# Fitting a minibinder to a DUF4166 domain, substitution by substitution

The surface this binder covers centres on a helix of its target, a DUF4166 domain-containing protein. Tryptophan, phenylalanine and leucine side chains sit along that helix, with a lysine near one end, an arginine near the other and loops alongside. The binder is a helical miniprotein of 65 residues.

Target sequence: MGSDWYRLHPAVQARFLHEPKVSEPILYEGVMEKVHCSKAGWLFAQATRLIGNPLAPHRGRNVPMQVHLIKRPGQSGVYWQRSYFFDKTPFVVTSAKRENARHQLCEYVGFGFGMRLRTYARNGALHFVSERFFWEIAGVQIPLPHWLSPGRTHVSHTDLGHGTFRFTIAMDHALLGRTFYQTGVFHKAS

Starting binder: GKHFLEMTPDEYARALLSDDSDEMYDEMYREFLALADDDSPLAAGMTRAEFVAFFRARARAYMRR

Folding the sequences together gives this model.
Amino acid sequence: MGSDWYRLHPAVQARFLHEPKVSEPILYEGVMEKVHCSKAGWLFAQATRLIGNPLAPHRGRNVPMQVHLIKRPGQSGVYWQRSYFFDKTPFVVTSAKRENARHQLCEYVGFGFGMRLRTYARNGALHFVSERFFWEIAGVQIPLPHWLSPGRTHVSHTDLGHGTFRFTIAMDHALLGRTFYQTGVFHKAS
Amino acid sequence: GKHFLEMTPDEYARALLSDDSDEMYDEMYREFLALADDDSPLAAGMTRAEFVAFFRARARAYMRR
């Protein structure tokens, strides 16, 4: 972030500074107004079940959501559990955000697979953009070609006032086009 | 049996490689084809045989890990 920190809306700063404590998860609740994947996105999501559930192979509108931010003892970073209530039993996506050995922010999606993230502020909103996909073995990140992933990931977090915010995630593949798109409105429930 | 979306990675890999997986692949392929409104060039012409081969290759790689 560096100097971009001061360009964020104050509510975004407050939410970004607040980390969960061990045994005290942070809960966000809301509605994902749109959940979309393409055919290619669906293939990636179903294939990545072999490394966990890092992607949702579903389409929906106004999907009830819970997002838990979890700090585990003895581990750096924060786990993000996104629960999509397409029906009574949620579809759960889990990932971890933490720094690598070079102090670069990364998102890990299972079995050492992950992406290096760049963050920036624009119009008060916080943005995360994937720069490099990798497979981490014994602390060494082996870079992966972008075409082996569902595409460049762009996440945005925009304050809407009154304790609410918009979360948007899009993945765009150079050859396959937009593979995933989701956008929704959330508030802190605990 | 267990719906393929409710399986662990090990169960999923074994199901994808099973000799009696045809009904599962028929269901998966039918769901894949129903996503018709965004025919990606690389995915739009995928035959059932190519679809099955795609998943079997990845399941075999998983089992060798």
């Amino acid at each position: 972030m560096g100097s971009d920190w001061y360009r964020l809306h104050p509510a975004v700063q407050a939410r970004f500074l607040h980390e969960p404590k061990v045994s005290e998860p942070i809960l966000y609740e809301g509605v994902m107004e749109k959940v979309h994947c393409s055919k290619a996105g669906w293939l990636f999501a179903q294939a990545t079940r072999l490394i966990g559930n890092p992607l949702a192979p579903h389409r929906g509108r106004n999907v009830p959501m819970q997002v838990h931010l979890i700090k585990r003892p003895g581990q750096s970073g924060v786990y993000w559990q996104r629960s999509y209530f397409f029906d009574k039993t949620p579809f759960v996506v889990t990932s971890a955000k933490r720094e690598n050995a070079r102090h670069q922010l990364c998102e890990y999606v299972g079995f050492g697979f992950g992406m290096r993230l760049r963050t920036y502020a624009r119009n008060g909103a916080l943005h995360f953009v994937s720069e490099r996909f990798f497979w981490e073995i014994a602390g060494v990140q082996i870079p992966l070609p972008h075409w082996l992933s569902p595409g460049r990931t762009h996440v945005s977090h925009t304050d809407l006032g009154h304790g609410t915010f918009r979360f948007t995630i899009a993945m765009d593949h150079a050859l396959l086009g937009r593979t995933f798109y989701q956008t929704g409105v959330f508030h802190k429930a605990s | 049996g267990k719906h393929f979306l409710e399986m662990t990675p090990d169960e999923y890999a074994r199901a994808l490689l099973s000799d009696d997986s045809d009904e599962m692949y028929d269901e998966m392929y039918r769901e894949f084809l129903a996503l018709a409104d965004d025919d990606s060039p690389l995915a739009a012409g995928m035959t059932r045989a190519e679809f099955v081969a795609f998943f079997r290759a990845r399941a075999r790689a998983y089992m060798r890990r």

However plausible they look, all structures and binding effects here are computed predictions, not measurements. Each round makes substitutions in the parent sequence, meaning the best binder so far, and is compared with it.

## Round 1

Changing Phe4 to Trp and Phe51 to Val puts the binder far ahead in the prediction. In the opening loop, Trp4 keeps the backbone hydrogen bond to target Arg49, and its larger ring also reaches Gln46. In helix 4, Val51 gives up target Trp42 but stays against Leu43. Elsewhere, binder Ser40 gains a hydrogen bond to the backbone of target Leu176. Either substitution could be responsible, and both carry forward.

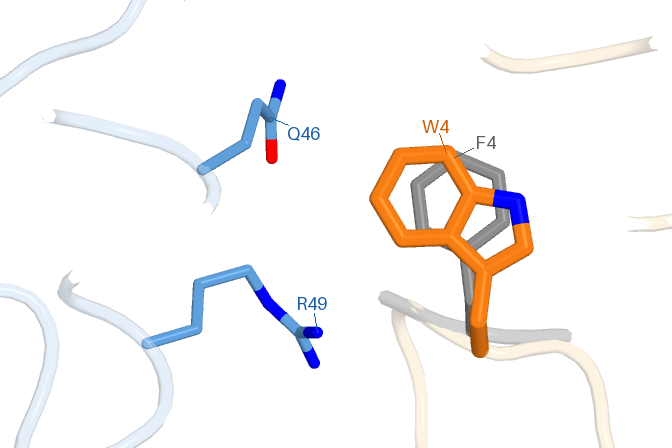
Phe4 to Trp, with the old binder laid onto the new pose: old side chain gray, new one orange, and target Gln46 and Arg49 blue. Here and below, any dashes link polar atoms that lie close in one sampled model; only those that persist from model to model count as bonds in the text.

## Round 2

Val51 to Phe with Phe54 to Glu comes out far behind, and the binder cannot be placed reliably. In the parent sequence, Phe54 lies against target Leu43, Phe44 and Ala47. A charged carboxylate probably suits that greasy patch poorly, though undoing Val51 may contribute.

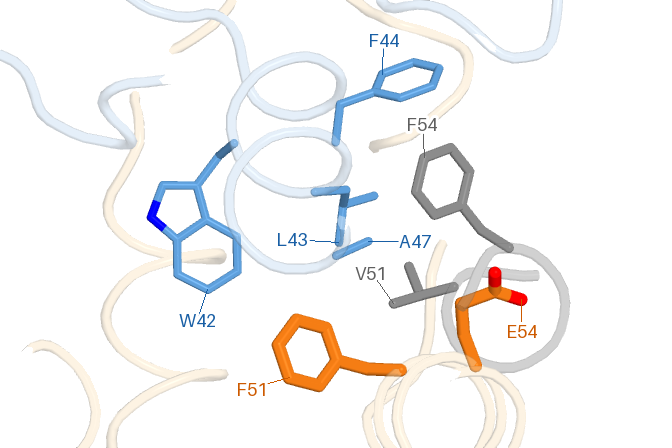
Val51 to Phe and Phe54 to Glu, beside target Trp42, Leu43, Phe44 and Ala47.

## Round 3

In helix 2, Glu31 to Ser and Phe32 to Gly leave the design far behind in the prediction, without a trustworthy pose. Both original residues touch target Trp42, and binder Phe32 also meets target Lys39 and Leu43. Shrinking both likely strips away that packing, and glycine may loosen the helix too.

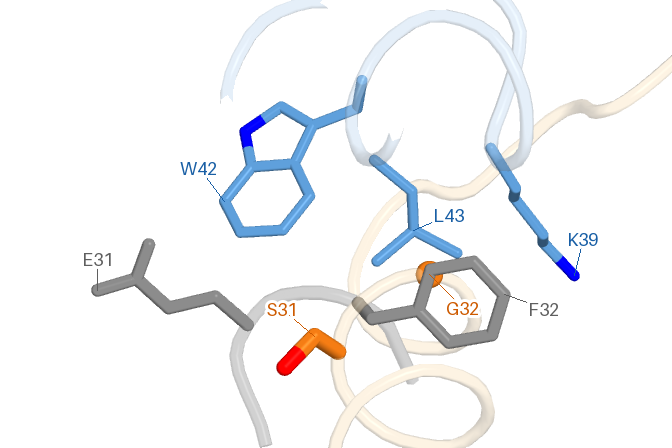
Phe32 to Gly and Glu31 to Ser, with target Lys39, Trp42 and Leu43.

## Round 4

The lone loop substitution Ala36 to Asp comes out ahead and joins the parent sequence. Both residues only graze target Arg59, so direct contacts do not explain the gain. Longer-range attraction between aspartate and arginine is one possibility. Elsewhere, binder Tyr12 and Tyr62 regain packing with target Gln46 and Phe111, respectively.

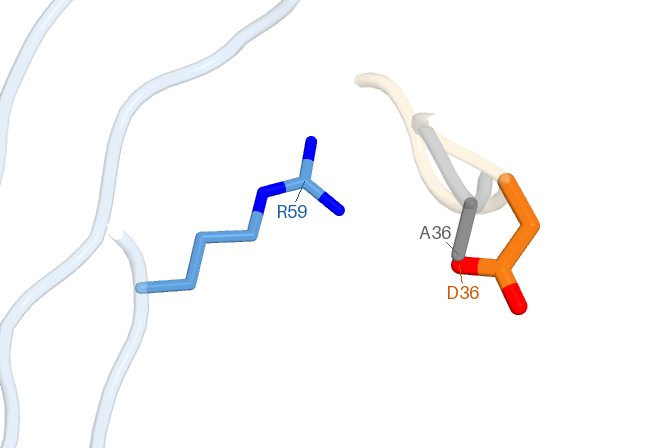
Ala36 to Asp, near target Arg59.

## Round 5

With Ala43 to Val in helix 3, the prediction is about level. Valine keeps alanine's contacts with target Lys39 and Ala40 and adds Leu176, but binder Ser40 loses its hydrogen bond to that leucine. The gains and losses may cancel, and the parent sequence keeps Ala43.

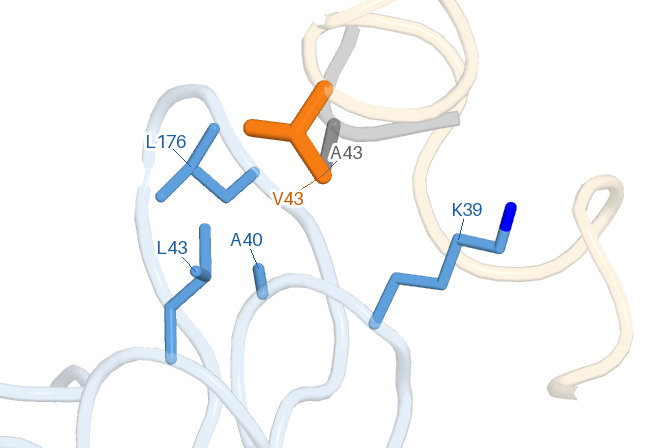
Ala43 to Val, among target Lys39, Ala40, Leu43 and Leu176.

## Round 6

Phe32 to Tyr, paired with Arg58 to Val, comes out behind. Tyr32 still covers target Lys39, Trp42 and Leu43, but the backbone hydrogen bond to Lys39 disappears. Val58 settles against target Leu50, which the arginine only brushes. Tyrosine's hydroxyl may be awkward in this largely nonpolar spot, although the pairing leaves the cause open.

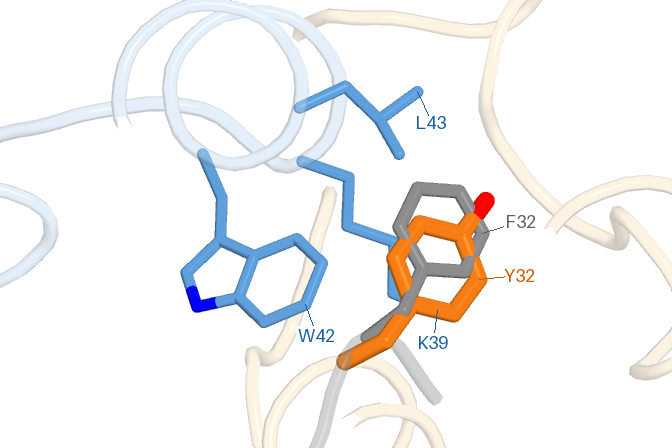
Phe32 to Tyr, facing target Lys39, Trp42 and Leu43.

## Round 7

The variant carrying Ala13 to Ile and Phe54 to Met falls far behind in the prediction and has no dependable pose. Ala13 scarcely reaches target Leu50, while Phe54 rests on target Leu43 and Phe44. Flexible methionine may be a poor stand-in for a flat ring, or isoleucine may crowd the binder's first helix.

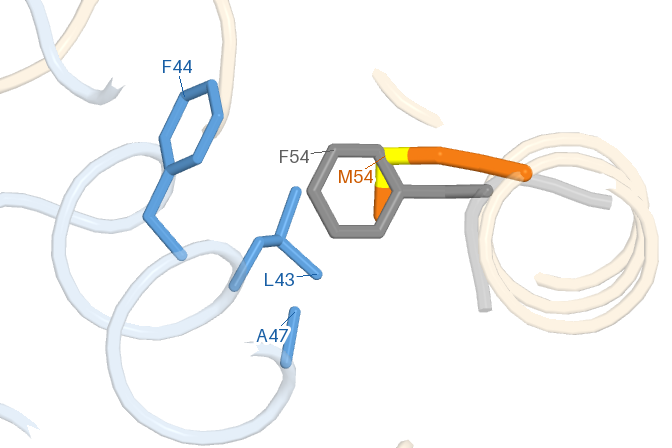
Phe54 to Met, with the variant laid onto the earlier design's pose beside target Leu43, Phe44 and Ala47.

## Round 8

On its own, Leu35 to Asn comes out far behind. This loop leucine touches target Lys39, Trp42 and Arg59. Asparagine retains only Lys39, and making a backbone hydrogen bond there does not compensate. The likely reason is that leucine's hydrocarbon suits the tryptophan ring and the long stems of lysine and arginine better than a polar amide does.

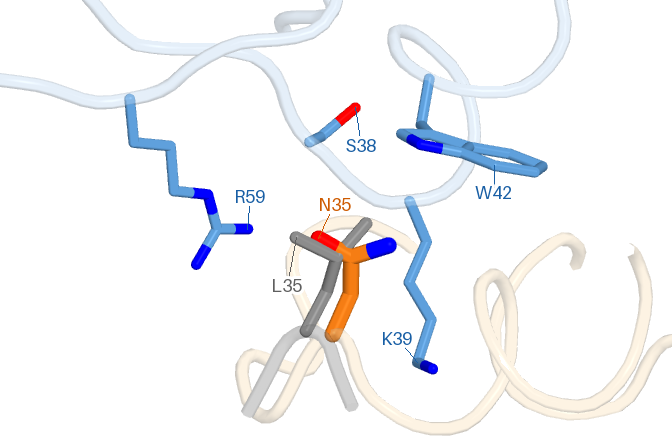
Leu35 to Asn, with target Ser38, Lys39, Trp42 and Arg59.

## Round 9

Together, Leu5 to Lys and Arg58 to Pro come out ahead in the prediction. Both old residues merely skim the target. Lys5 now lies along target Arg49 and makes a backbone hydrogen bond to it, while Pro58 meets target Leu50. Binder Asp36 and Asp37 also gain hydrogen bonds to target Arg59 and Lys39, respectively.

Proline often strains a helix, and lysine shares arginine's charge, so closer fit may be outweighing those costs. Both enter the parent sequence, with their separate effects unknown.

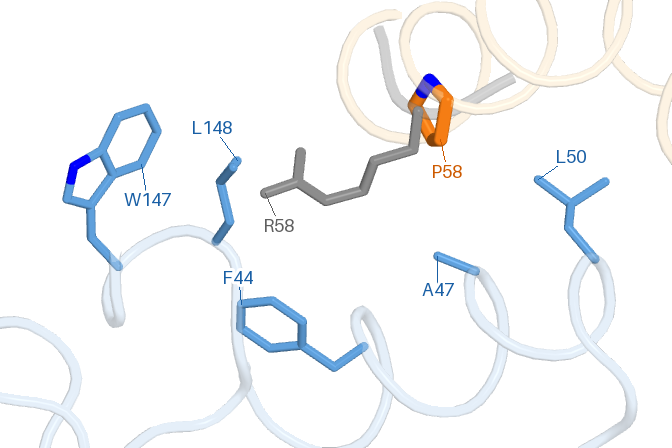
Arg58 to Pro, near target Phe44, Ala47, Leu50, Trp147 and Leu148.

## Round 10

Substituting Phe32 to Ile and Phe55 to Val puts the design behind. Ile32 keeps the same neighbours but loses the backbone hydrogen bond to target Lys39. Phe55 spans target Trp42, Leu43, Gln46 and Ala47, whereas valine hardly reaches Leu43 and Gln46. The smaller, branched side chains probably cover the target helix less completely.

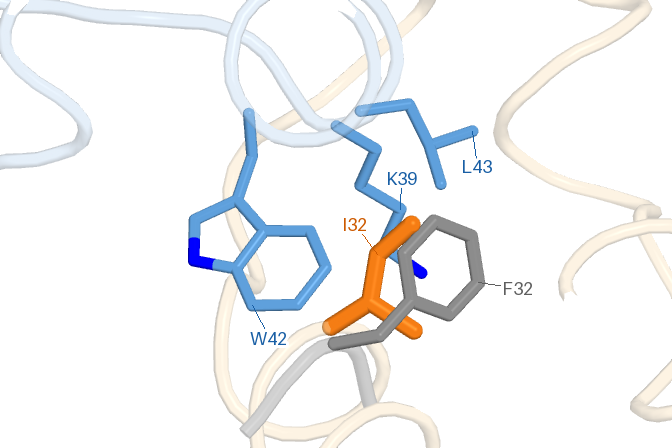
Phe32 to Ile, against target Lys39, Trp42 and Leu43.

## Round 11

The prediction places Leu35 to Phe with Asp37 to Ser behind the parent sequence. Phe35 keeps leucine's packing partners and adds target Cys37, but lacks its backbone hydrogen bond to target Lys39. Binder Ser37 loses aspartate's contact with target Ser38 and its hydrogen bond to the Lys39 backbone. Extra bulk apparently cannot make up for those losses.

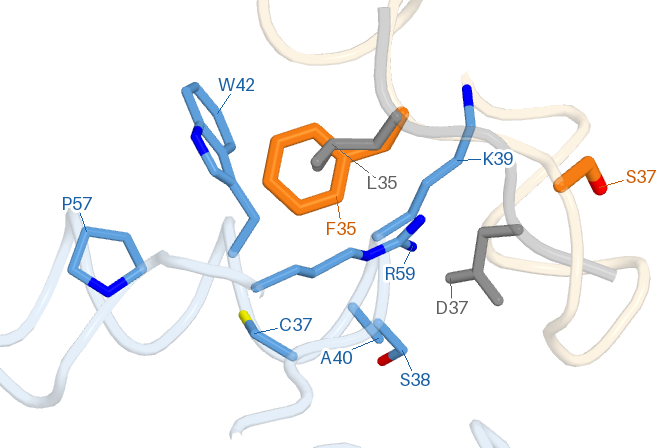
Leu35 to Phe and Asp37 to Ser, around target Cys37, Ser38, Lys39, Trp42 and Arg59.

## Round 12

Tyr12 to Glu and Asp36 to Gln come out far behind, leaving the binder's position uncertain. Tyr12 nestles among target Gln46, Arg49 and Leu50 and hydrogen bonds to the Gln46 backbone, while Asp36 makes a backbone hydrogen bond to target Arg59. Losing the ring is a plausible cause, as is removing the negative charge near Arg59.

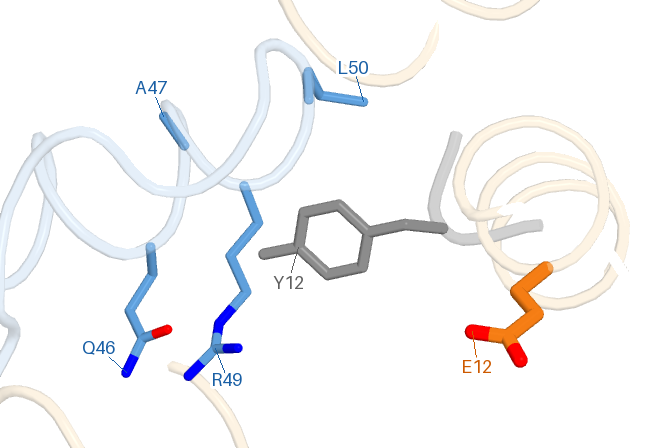
Tyr12 to Glu, with the variant laid onto the earlier design's pose beside target Gln46, Ala47, Arg49 and Leu50.

## Round 13

Combining Asp37 to Trp with Phe54 to Val sends the design far behind in the prediction. Trp37 touches target Cys37, Ser38 and Arg59 but gives up the hydrogen bond to the Lys39 backbone. Val54 loses target Leu43 and finds no lasting replacement. The interface seems to suffer at both sites.

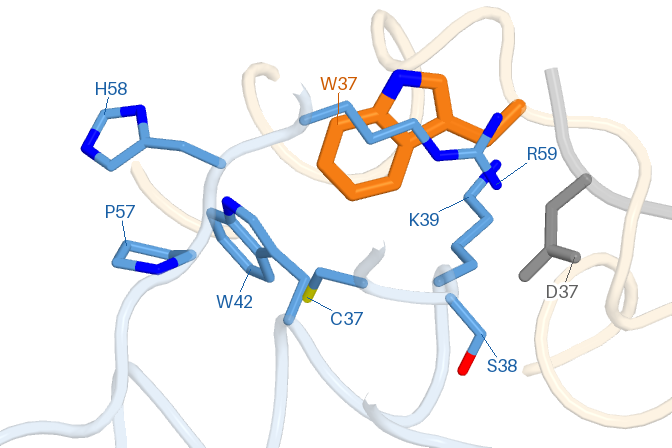
Asp37 to Trp, near target Cys37, Ser38, Lys39 and Arg59.

## Round 14

Tyr12 to Phe plus Leu33 to Phe finishes roughly even, so neither is kept. Phe12 loses its hydrogen bond and packing with target Gln46 but stays against Arg49 and Leu50. Phe33 makes a backbone hydrogen bond to target Lys39, which Leu33 only grazes. The ring at binder position 12 may matter more than its hydroxyl, unless Phe33 masks a loss.

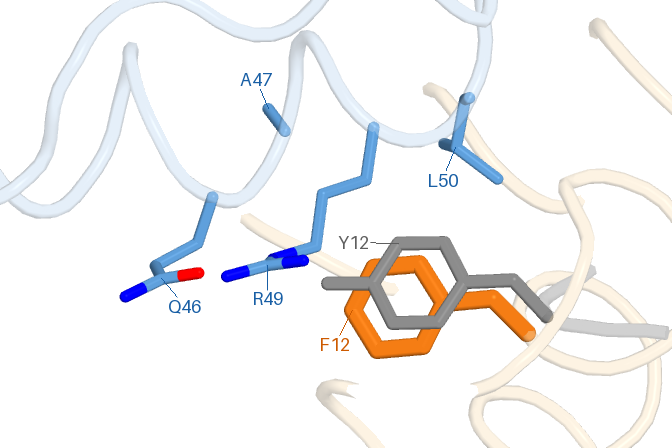
Tyr12 to Phe, with target Gln46, Ala47, Arg49 and Leu50.

## Round 15

After Trp4 to Ser and Phe54 to Trp, the prediction is about unchanged, and the parent sequence stands. Ser4 loses tryptophan's contacts with target Gln46 and Arg49. Trp54 keeps target Leu43, hydrogen bonds to its backbone and reaches Phe44 as well. A gain at one site may offset a loss at the other.

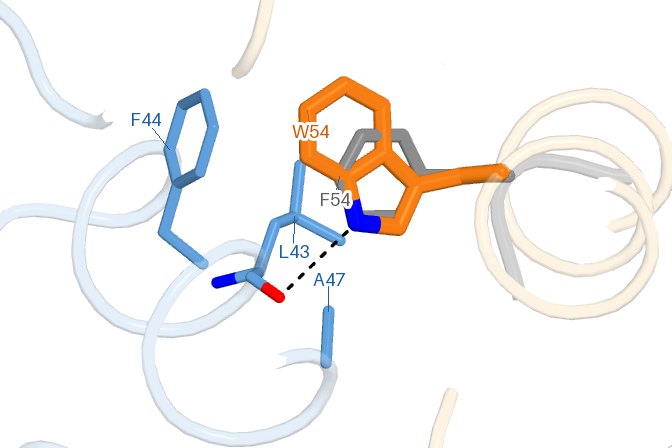
Phe54 to Trp, beside target Leu43, Phe44 and Ala47.

## Round 16

Ser40 to Tyr with Ala59 to Tyr comes out far behind in the prediction. Tyr40 trades serine's hydrogen bonds to target Ser38 and the Leu176 backbone for packing against Leu176 and Gly177. Unlike the alanine, Tyr59 presses against target Ala47 and Leu50 and bonds to their backbones. However, binder Trp4 and Lys5 lose packing with target Arg49, as binder Pro9 does with Leu50. The added bulk may push the binder out of register.

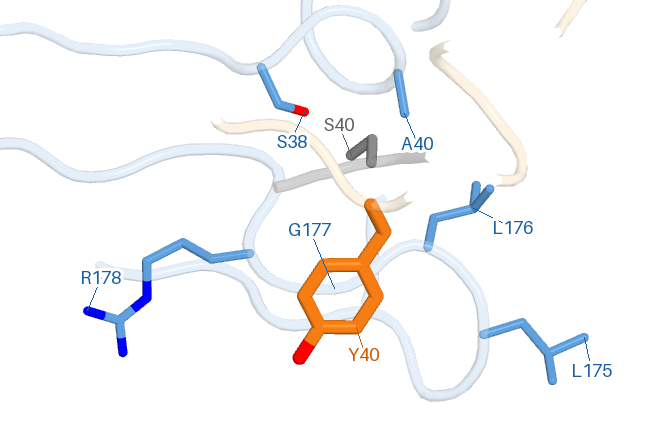
Ser40 to Tyr, near target Ser38, Ala40, Leu176 and Gly177.

## What this target wants from a binder

The best design is that of round 9, which comes out far ahead of the start and has a confidently predicted interface. It carries Phe4 to Trp, Leu5 to Lys, Ala36 to Asp, Phe51 to Val and Arg58 to Pro.

Final binder: GKHWKEMTPDEYARALLSDDSDEMYDEMYREFLALDDDDSPLAAGMTRAEVVAFFRAPARAYMRR

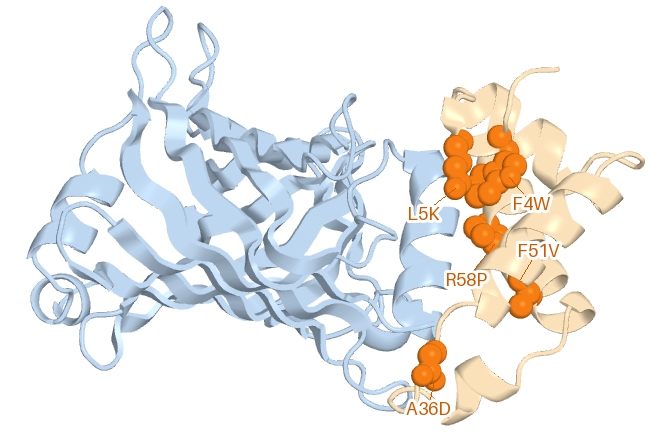
The final complex, with the target pale blue, the binder pale orange and side chains that differ from the start as orange spheres.

The predictions favor nonpolar cover for target Trp42 and Leu43, supplied by binder Phe32, Leu35, Val51 and Phe55, along with an aromatic ring at position 54. The case for Leu35 is the cleanest, since it is also changed alone; the others rest on paired substitutions. Around target Gln46, Arg49 and Leu50, they favor a ring at binder position 12, accompanied by Trp4, Lys5 and Pro58.

Beside the target's loops, the modelled preference is for short polar side chains: binder Asp36 near target Arg59, binder Asp37 at the backbone of target Lys39, and binder Ser40 bridging target Ser38 and Leu176.

The designs predicted to do best avoid swapping the central hydrophobic residues for small or polar ones, and avoid large rings in place of those short hydrogen-bonding loop residues. A new contact is worth judging by what it displaces.